Antibody Fv variants against a bacterial UPF0033 domain-containing protein

Target, a bacterial UPF0033 domain-containing protein: MSEKIDARGLSCPQPVVLVKKAIDKLGKGEIEVWVDTVTSKENVSRLARKAGFQISVEEKEREFLLKLSRG

Starting Fv, with heavy (HC) and light (LC) chains each numbered sequentially: VH: QVQLQQSGAELAKPGASVNLSCKASGYDSDFNALHWVKQRPGQGLEWIGYIIPDFDFISYNQQFKDKATLTADKSSSTAYMQLSRLTYEDSSVYYCARGPYTGDEISGFLNVWGTGTTVTVSS VL: DVLMTQIPLSLPVSLGDQASISCRSSQNLLSSKKRYSIEWYLQKPGQSPKLLIYKHSNTDSGVPDRFSGSGSGTDFTLKISRVEAEDLGVYYCFQRLSDLETFGSGTKLEIK

Every structure and binding effect described here comes from computation, not measurement.

The first variant is HC F57Y in CDR-H2, with the starting Fv as the reference. The phenylalanine rests against V16, N43, R46 and L47 on the target's helices. Predicted binding is sharply reduced. The variant cannot be placed reliably on the target, so its contacts are unknown. Since tyrosine adds only a hydroxyl, the site may lack either room for that group or a partner for it.

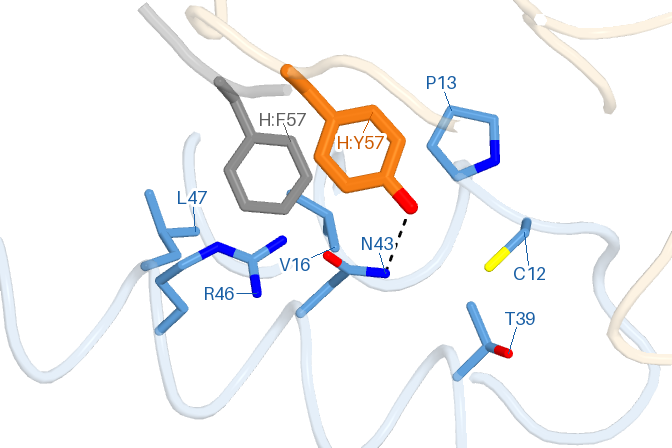
HC F57Y with the old side chain in gray, the new one in orange, and target residues including V16, N43, R46 and L47 in blue. These views use one predicted model apiece and draw its polar contacts as dashes; the discussion ignores those that don't recur across predictions.

HC Y50V, also in CDR-H2, replaces a tyrosine that lies against target P13. The swap is expected to hurt. Valine only grazes target C12, and although HC I52 picks up P13, HC F55 loses target L47 and HC F57 loses target R46. A short branched side chain probably cannot stand in for a broad aromatic face against the proline.

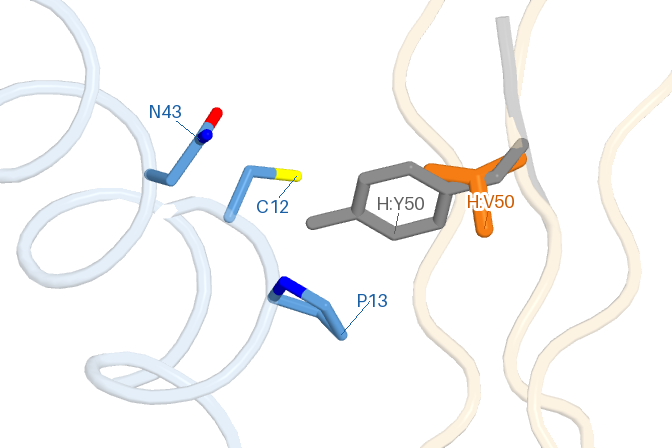
HC Y50V beside target C12, P13 and N43.

HC D56A removes the carboxylate from a CDR-H2 residue whose backbone hydrogen-bonds to target K50. Predicted binding is essentially unchanged, and the reference stays as it is. Alanine keeps no stable contact with the target, which suggests that the link to K50 contributes little in this design.

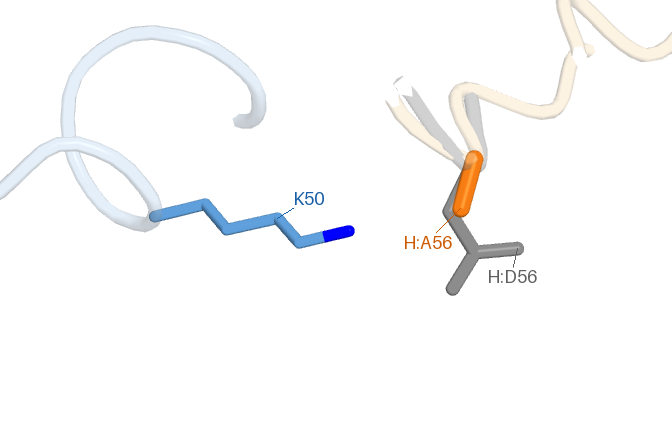
HC D56A beside target K50.

HC F55L/I106R alters two hydrophobic residues. In CDR-H2, F55 contacts target V16, K20 and L47, while I106 in CDR-H3 contacts target V17. The calculation disfavors the pair. Leucine touches target V17 and K20 but not V16 or L47, and arginine finds no lasting partner. Less nonpolar coverage of the helices is a plausible cause, though the cost cannot be assigned to either swap.

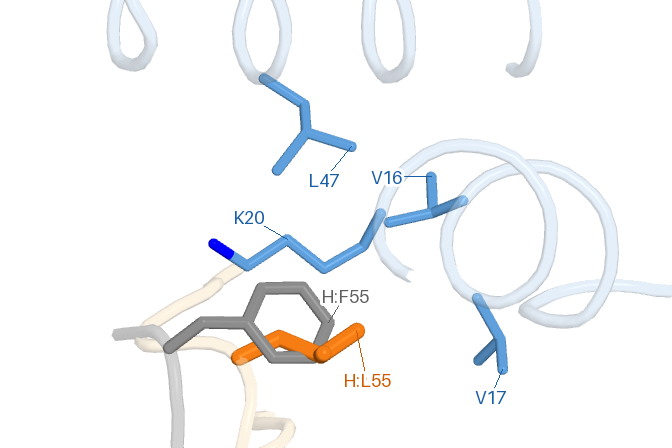
HC F55L among target V16, V17, K20 and L47.

HC Y50K puts a lysine in place of the CDR-H2 ring that covers target P13. This is expected to hurt badly, and no dependable model of the complex emerges. Lysine, like valine, gives up the aromatic surface, and it may also bring an unpaired charge into a largely nonpolar spot.

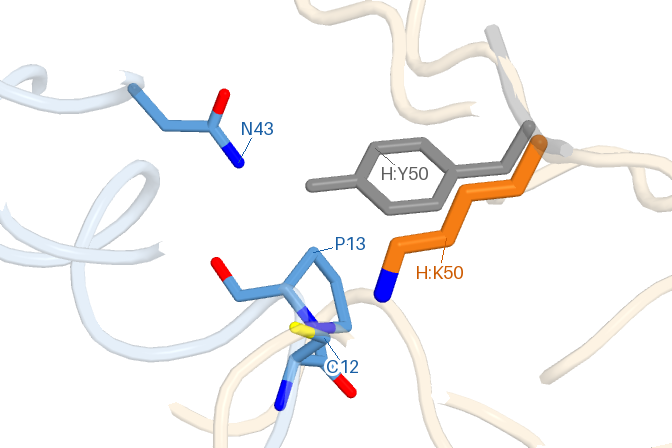
HC Y50K overlaid on the earlier design's pose, with target C12, P13 and N43.

HC G99E/LC S98D introduces acidic residues into CDR-H3 and CDR-L3, at positions with no consistent target contact. Predicted binding is improved, and this variant becomes the reference. HC E99 lies against target P13, while LC D98 just brushes target T39. Nearby, HC I52, F55 and Y101 gain contacts with target P13, V17 and Q14, respectively, although F55 leaves V16 and L47 and LC R96 loses a hydrogen bond to target S11. Fuller enclosure of P13 may explain the gain, but neither swap is tested alone.

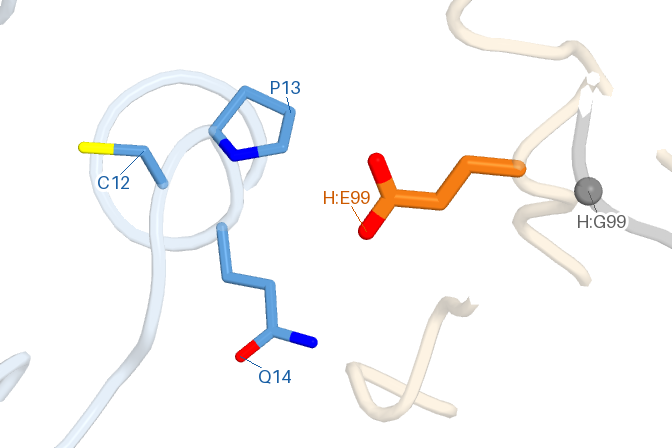
HC G99E near target C12, P13 and Q14.

HC G103S adds a small side chain to a CDR-H3 glycine whose backbone hydrogen-bonds to target K21. The swap is disfavored by the calculation. Serine keeps the same bond, so the contacts do not explain the result. The loop may prefer a backbone shape that glycine adopts more easily.

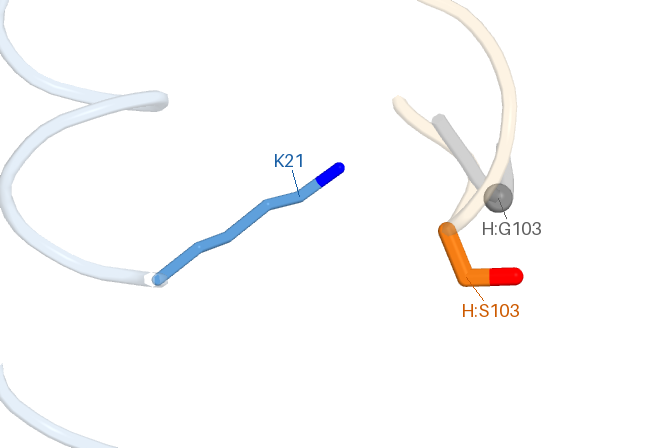
HC G103S beside target K21.

HC F57L tries an aliphatic residue where the CDR-H2 phenylalanine meets target V16, N43, R46 and L47. Predicted binding is greatly reduced. Leucine retains only V16, and the backbones of neighboring HC D56 and I58 lose their hydrogen bonds to target K50 and R46. Taken with the tyrosine result, this suggests a site closely fitted to a plain phenyl ring, which may also hold the surrounding loop in place.

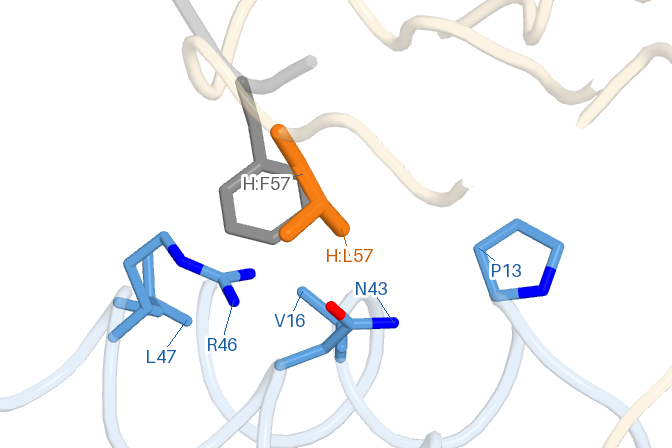
HC F57L among target P13, V16, N43, R46 and L47.

In CDR-L1, LC K33N replaces a lysine that forms a salt bridge with target D6 and lies along target R8 and G9. The change is expected to hurt. Asparagine makes only glancing contact with G9, and adjacent LC S32 loses contacts with target D36. The shorter, neutral side chain probably lacks both the reach and the charge that suit this site.

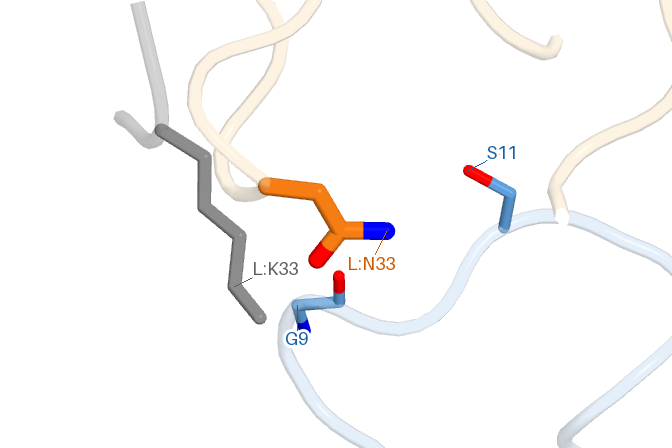
LC K33N with target G9 and S11, the old binder overlaid on the new pose.

HC I106S/LC S37K changes CDR-H3 and CDR-L1 together. In the current reference, HC I106 sits against target L10 and L18, and LC S37 hydrogen-bonds to target S11. The calculation strongly disfavors the combination. HC S106 holds no steady contact, LC K37 trades the S11 bond for contact with L10, and HC G103 loses its bond to target K21. Uncovering the leucines and placing a charge beside one of them could both be costly, but their effects are not separated here.

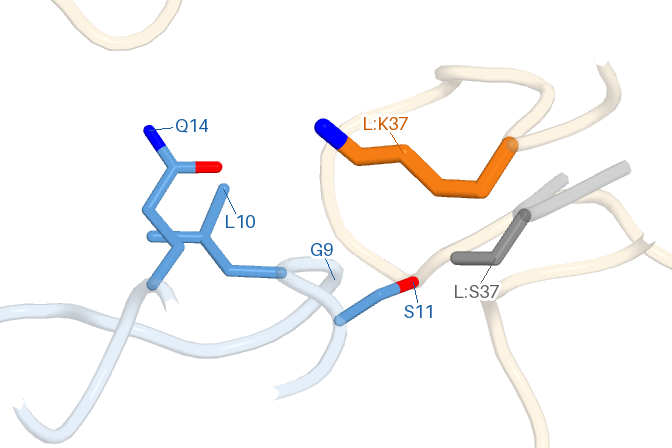
LC S37K near target G9, L10, S11 and Q14.

LC K33T is another swap of the CDR-L1 lysine that pairs with target D6 and touches target R8 and G9. Predicted binding is reduced by a wide margin. Threonine only skims R8 and G9, and LC L97 and D99 lose contacts with target T37 and T39. Both replacements remove the salt bridge, which points to a need for a long, positive side chain. The disturbance in CDR-L3 may account for threonine's larger penalty.

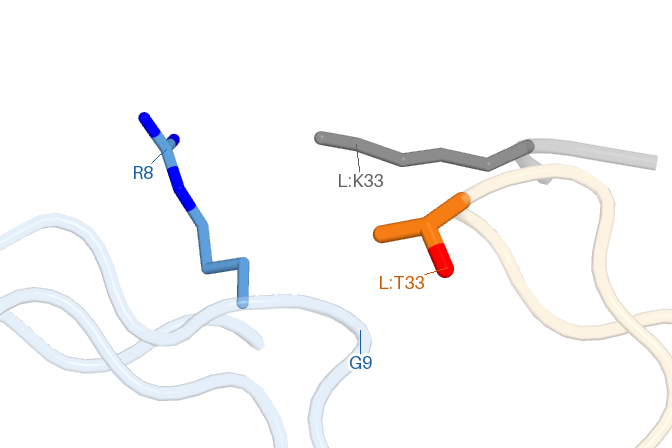
LC K33T with target R8 and G9, the old binder overlaid on the new pose.

HC S59Y/LC D98L changes two lightly engaged residues: HC S59 in CDR-H2 grazes target N43 and R46, and LC D98 in CDR-L3 grazes target T39. The pair is expected to make little difference and is not kept. Tyrosine settles against T39 and N43, while leucine has no stable contact and LC L97 loses target T37. A gain on one chain may offset a loss on the other, or both swaps may be nearly neutral.

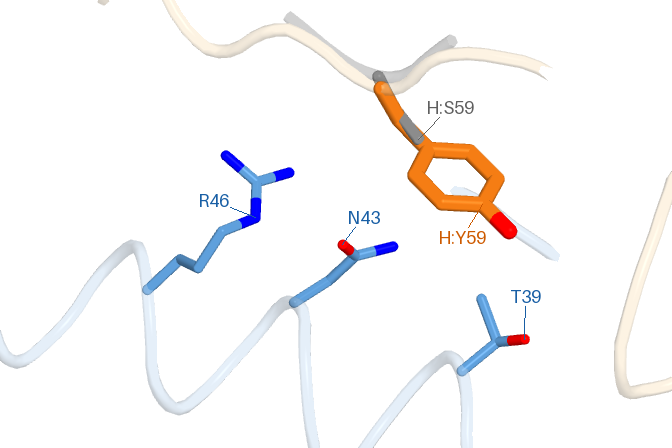
HC S59Y near target T39, N43 and R46.

HC E99F/LC S32G replaces the CDR-H3 glutamate on target P13 and a CDR-L1 serine that hydrogen-bonds to target D36 and E63. Together the swaps are expected to hurt severely. Neither new residue stays in contact, the Fv shifts on the target, and HC D56 loses its hydrogen bond and salt bridge to target K50. Phenylalanine may fit poorly and glycine may loosen CDR-L1, so either could be responsible.

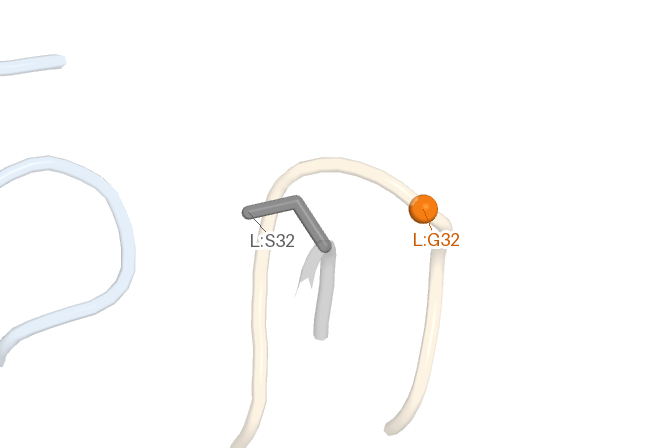
LC S32G, the old binder overlaid on the new pose, with no target residue near enough to draw.

LC R35Y replaces a CDR-L1 arginine in marginal contact with target R8, G9 and L10. Predicted binding is reduced. Tyrosine makes a hydrogen bond to the G9 backbone, but LC S32 loses contacts with target D36 and E63. The new bond apparently does not make up for the disruption elsewhere in the loop.

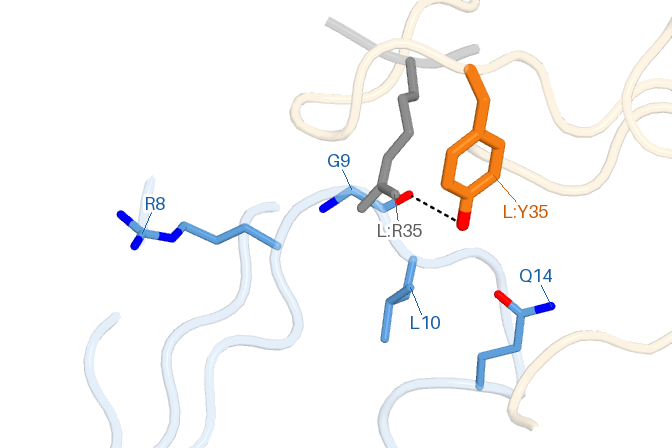
LC R35Y near target R8, G9, L10 and Q14.

HC G108N places an amide side chain at a CDR-H3 glycine that only just reaches target Q14. The calculation disfavors it. Asparagine hydrogen-bonds to target S11 and lies against Q14, yet the backbone-to-backbone bond between LC R96 and target C12 disappears. The added bulk may displace a main-chain pairing that is worth more than the new contacts.

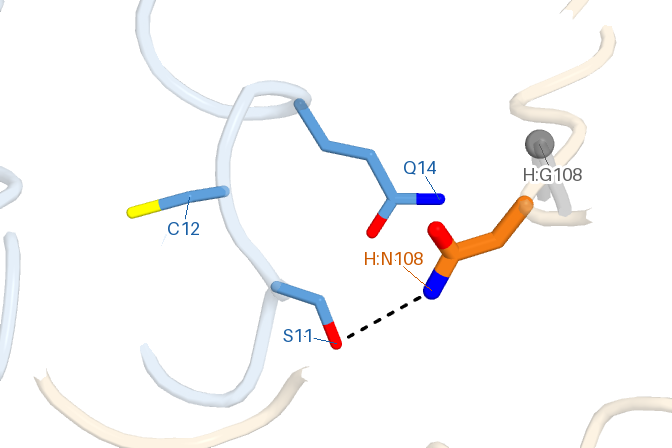
HC G108N near target S11, C12 and Q14.

LC S37W substitutes tryptophan for the CDR-L1 serine that hydrogen-bonds to target S11. The swap is expected to help and joins HC G99E/LC S98D in the reference. Tryptophan covers target L10, S11 and Q14 and hydrogen-bonds to the backbone of target G9. LC S32 also bonds to that backbone, while giving up contacts with target D36 and E63. The indole probably suits this loop because it offers a broad nonpolar face and a hydrogen-bond donor in one rigid group. The lysine tried earlier, alongside another swap, reaches only L10.

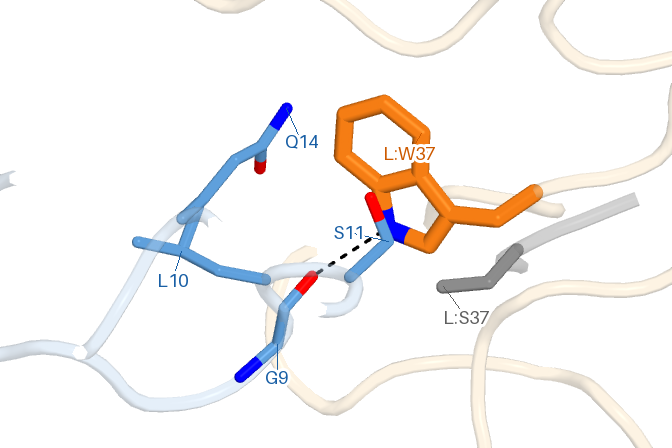
LC S37W near target G9, L10, S11 and Q14.

HC I58D changes a CDR-H2 isoleucine that engages target R46 through a backbone hydrogen bond. It is favored by the calculation and carried into the reference. Aspartate preserves the backbone bond and adds a salt bridge to the same arginine, which is the likely source of the gain. On the other chain, LC K33 gains hydrogen bonds to the backbone of target D6 and R8, and its packing moves from R8 to L10.

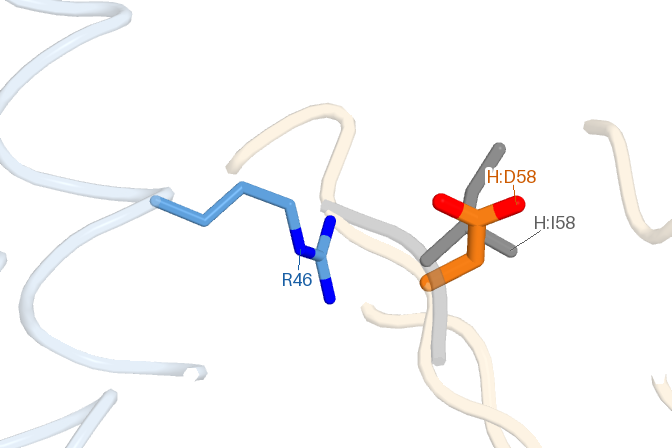
HC I58D beside target R46.

The best design overall carries HC I58D/G99E and LC S37W/S98D. Its predicted binding is much improved over the starting Fv, and its interface is modelled with confidence.

Final Fv: VH: QVQLQQSGAELAKPGASVNLSCKASGYDSDFNALHWVKQRPGQGLEWIGYIIPDFDFDSYNQQFKDKATLTADKSSSTAYMQLSRLTYEDSSVYYCAREPYTGDEISGFLNVWGTGTTVTVSS VL: DVLMTQIPLSLPVSLGDQASISCRSSQNLLSSKKRYWIEWYLQKPGQSPKLLIYKHSNTDSGVPDRFSGSGSGTDFTLKISRVEAEDLGVYYCFQRLDDLETFGSGTKLEIK

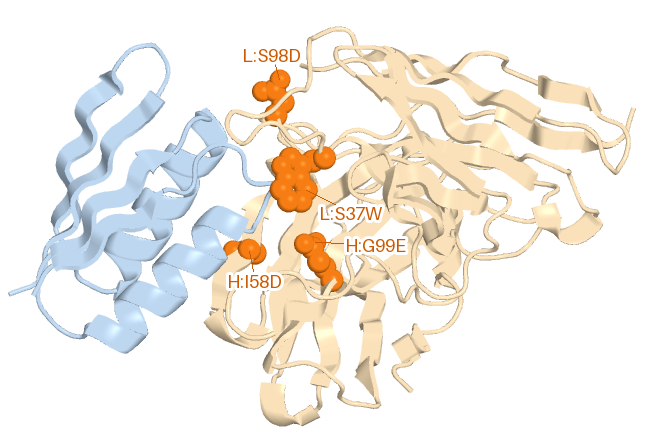
The final complex, with the target in pale blue, the Fv in pale orange, and side chains that differ from the start as orange spheres.

On the target's helices and the adjoining P13, the predictions favor aromatic residues bordered by acidic ones. HC 57 calls for phenylalanine against target V16, N43, R46 and L47, and HC 50 does best with tyrosine over target C12 and P13. HC F31 and F55 cover target V17 and the nearby lysines. Aspartate at HC 58 is favored opposite target R46, whereas HC D56 appears dispensable in the starting design. Glutamate at HC 99 and aspartate at LC 98 are supported only as a pair, and neither is among the final model's steady contacts, so their benefit may be indirect.

Along the target's D6 to C12 stretch, the predictions favor lysine at LC 33 to pair with D6, tryptophan at LC 37 to cover L10 and S11, and hydrogen bonds to the target backbone, notably from CDR-L1 to G9 and from LC R96 to C12.

The calculations argue against tyrosine or leucine at HC 57, valine or lysine at HC 50, short neutral residues at LC 33, and tyrosine at LC 35. They prefer glycine at HC 103 and 108 to the replacements tried. Polar swaps at HC I106 also look unfavorable, though they appear only in double variants. Across the interface, a new hydrogen bond is not reliably expected to help when existing ones are lost with it.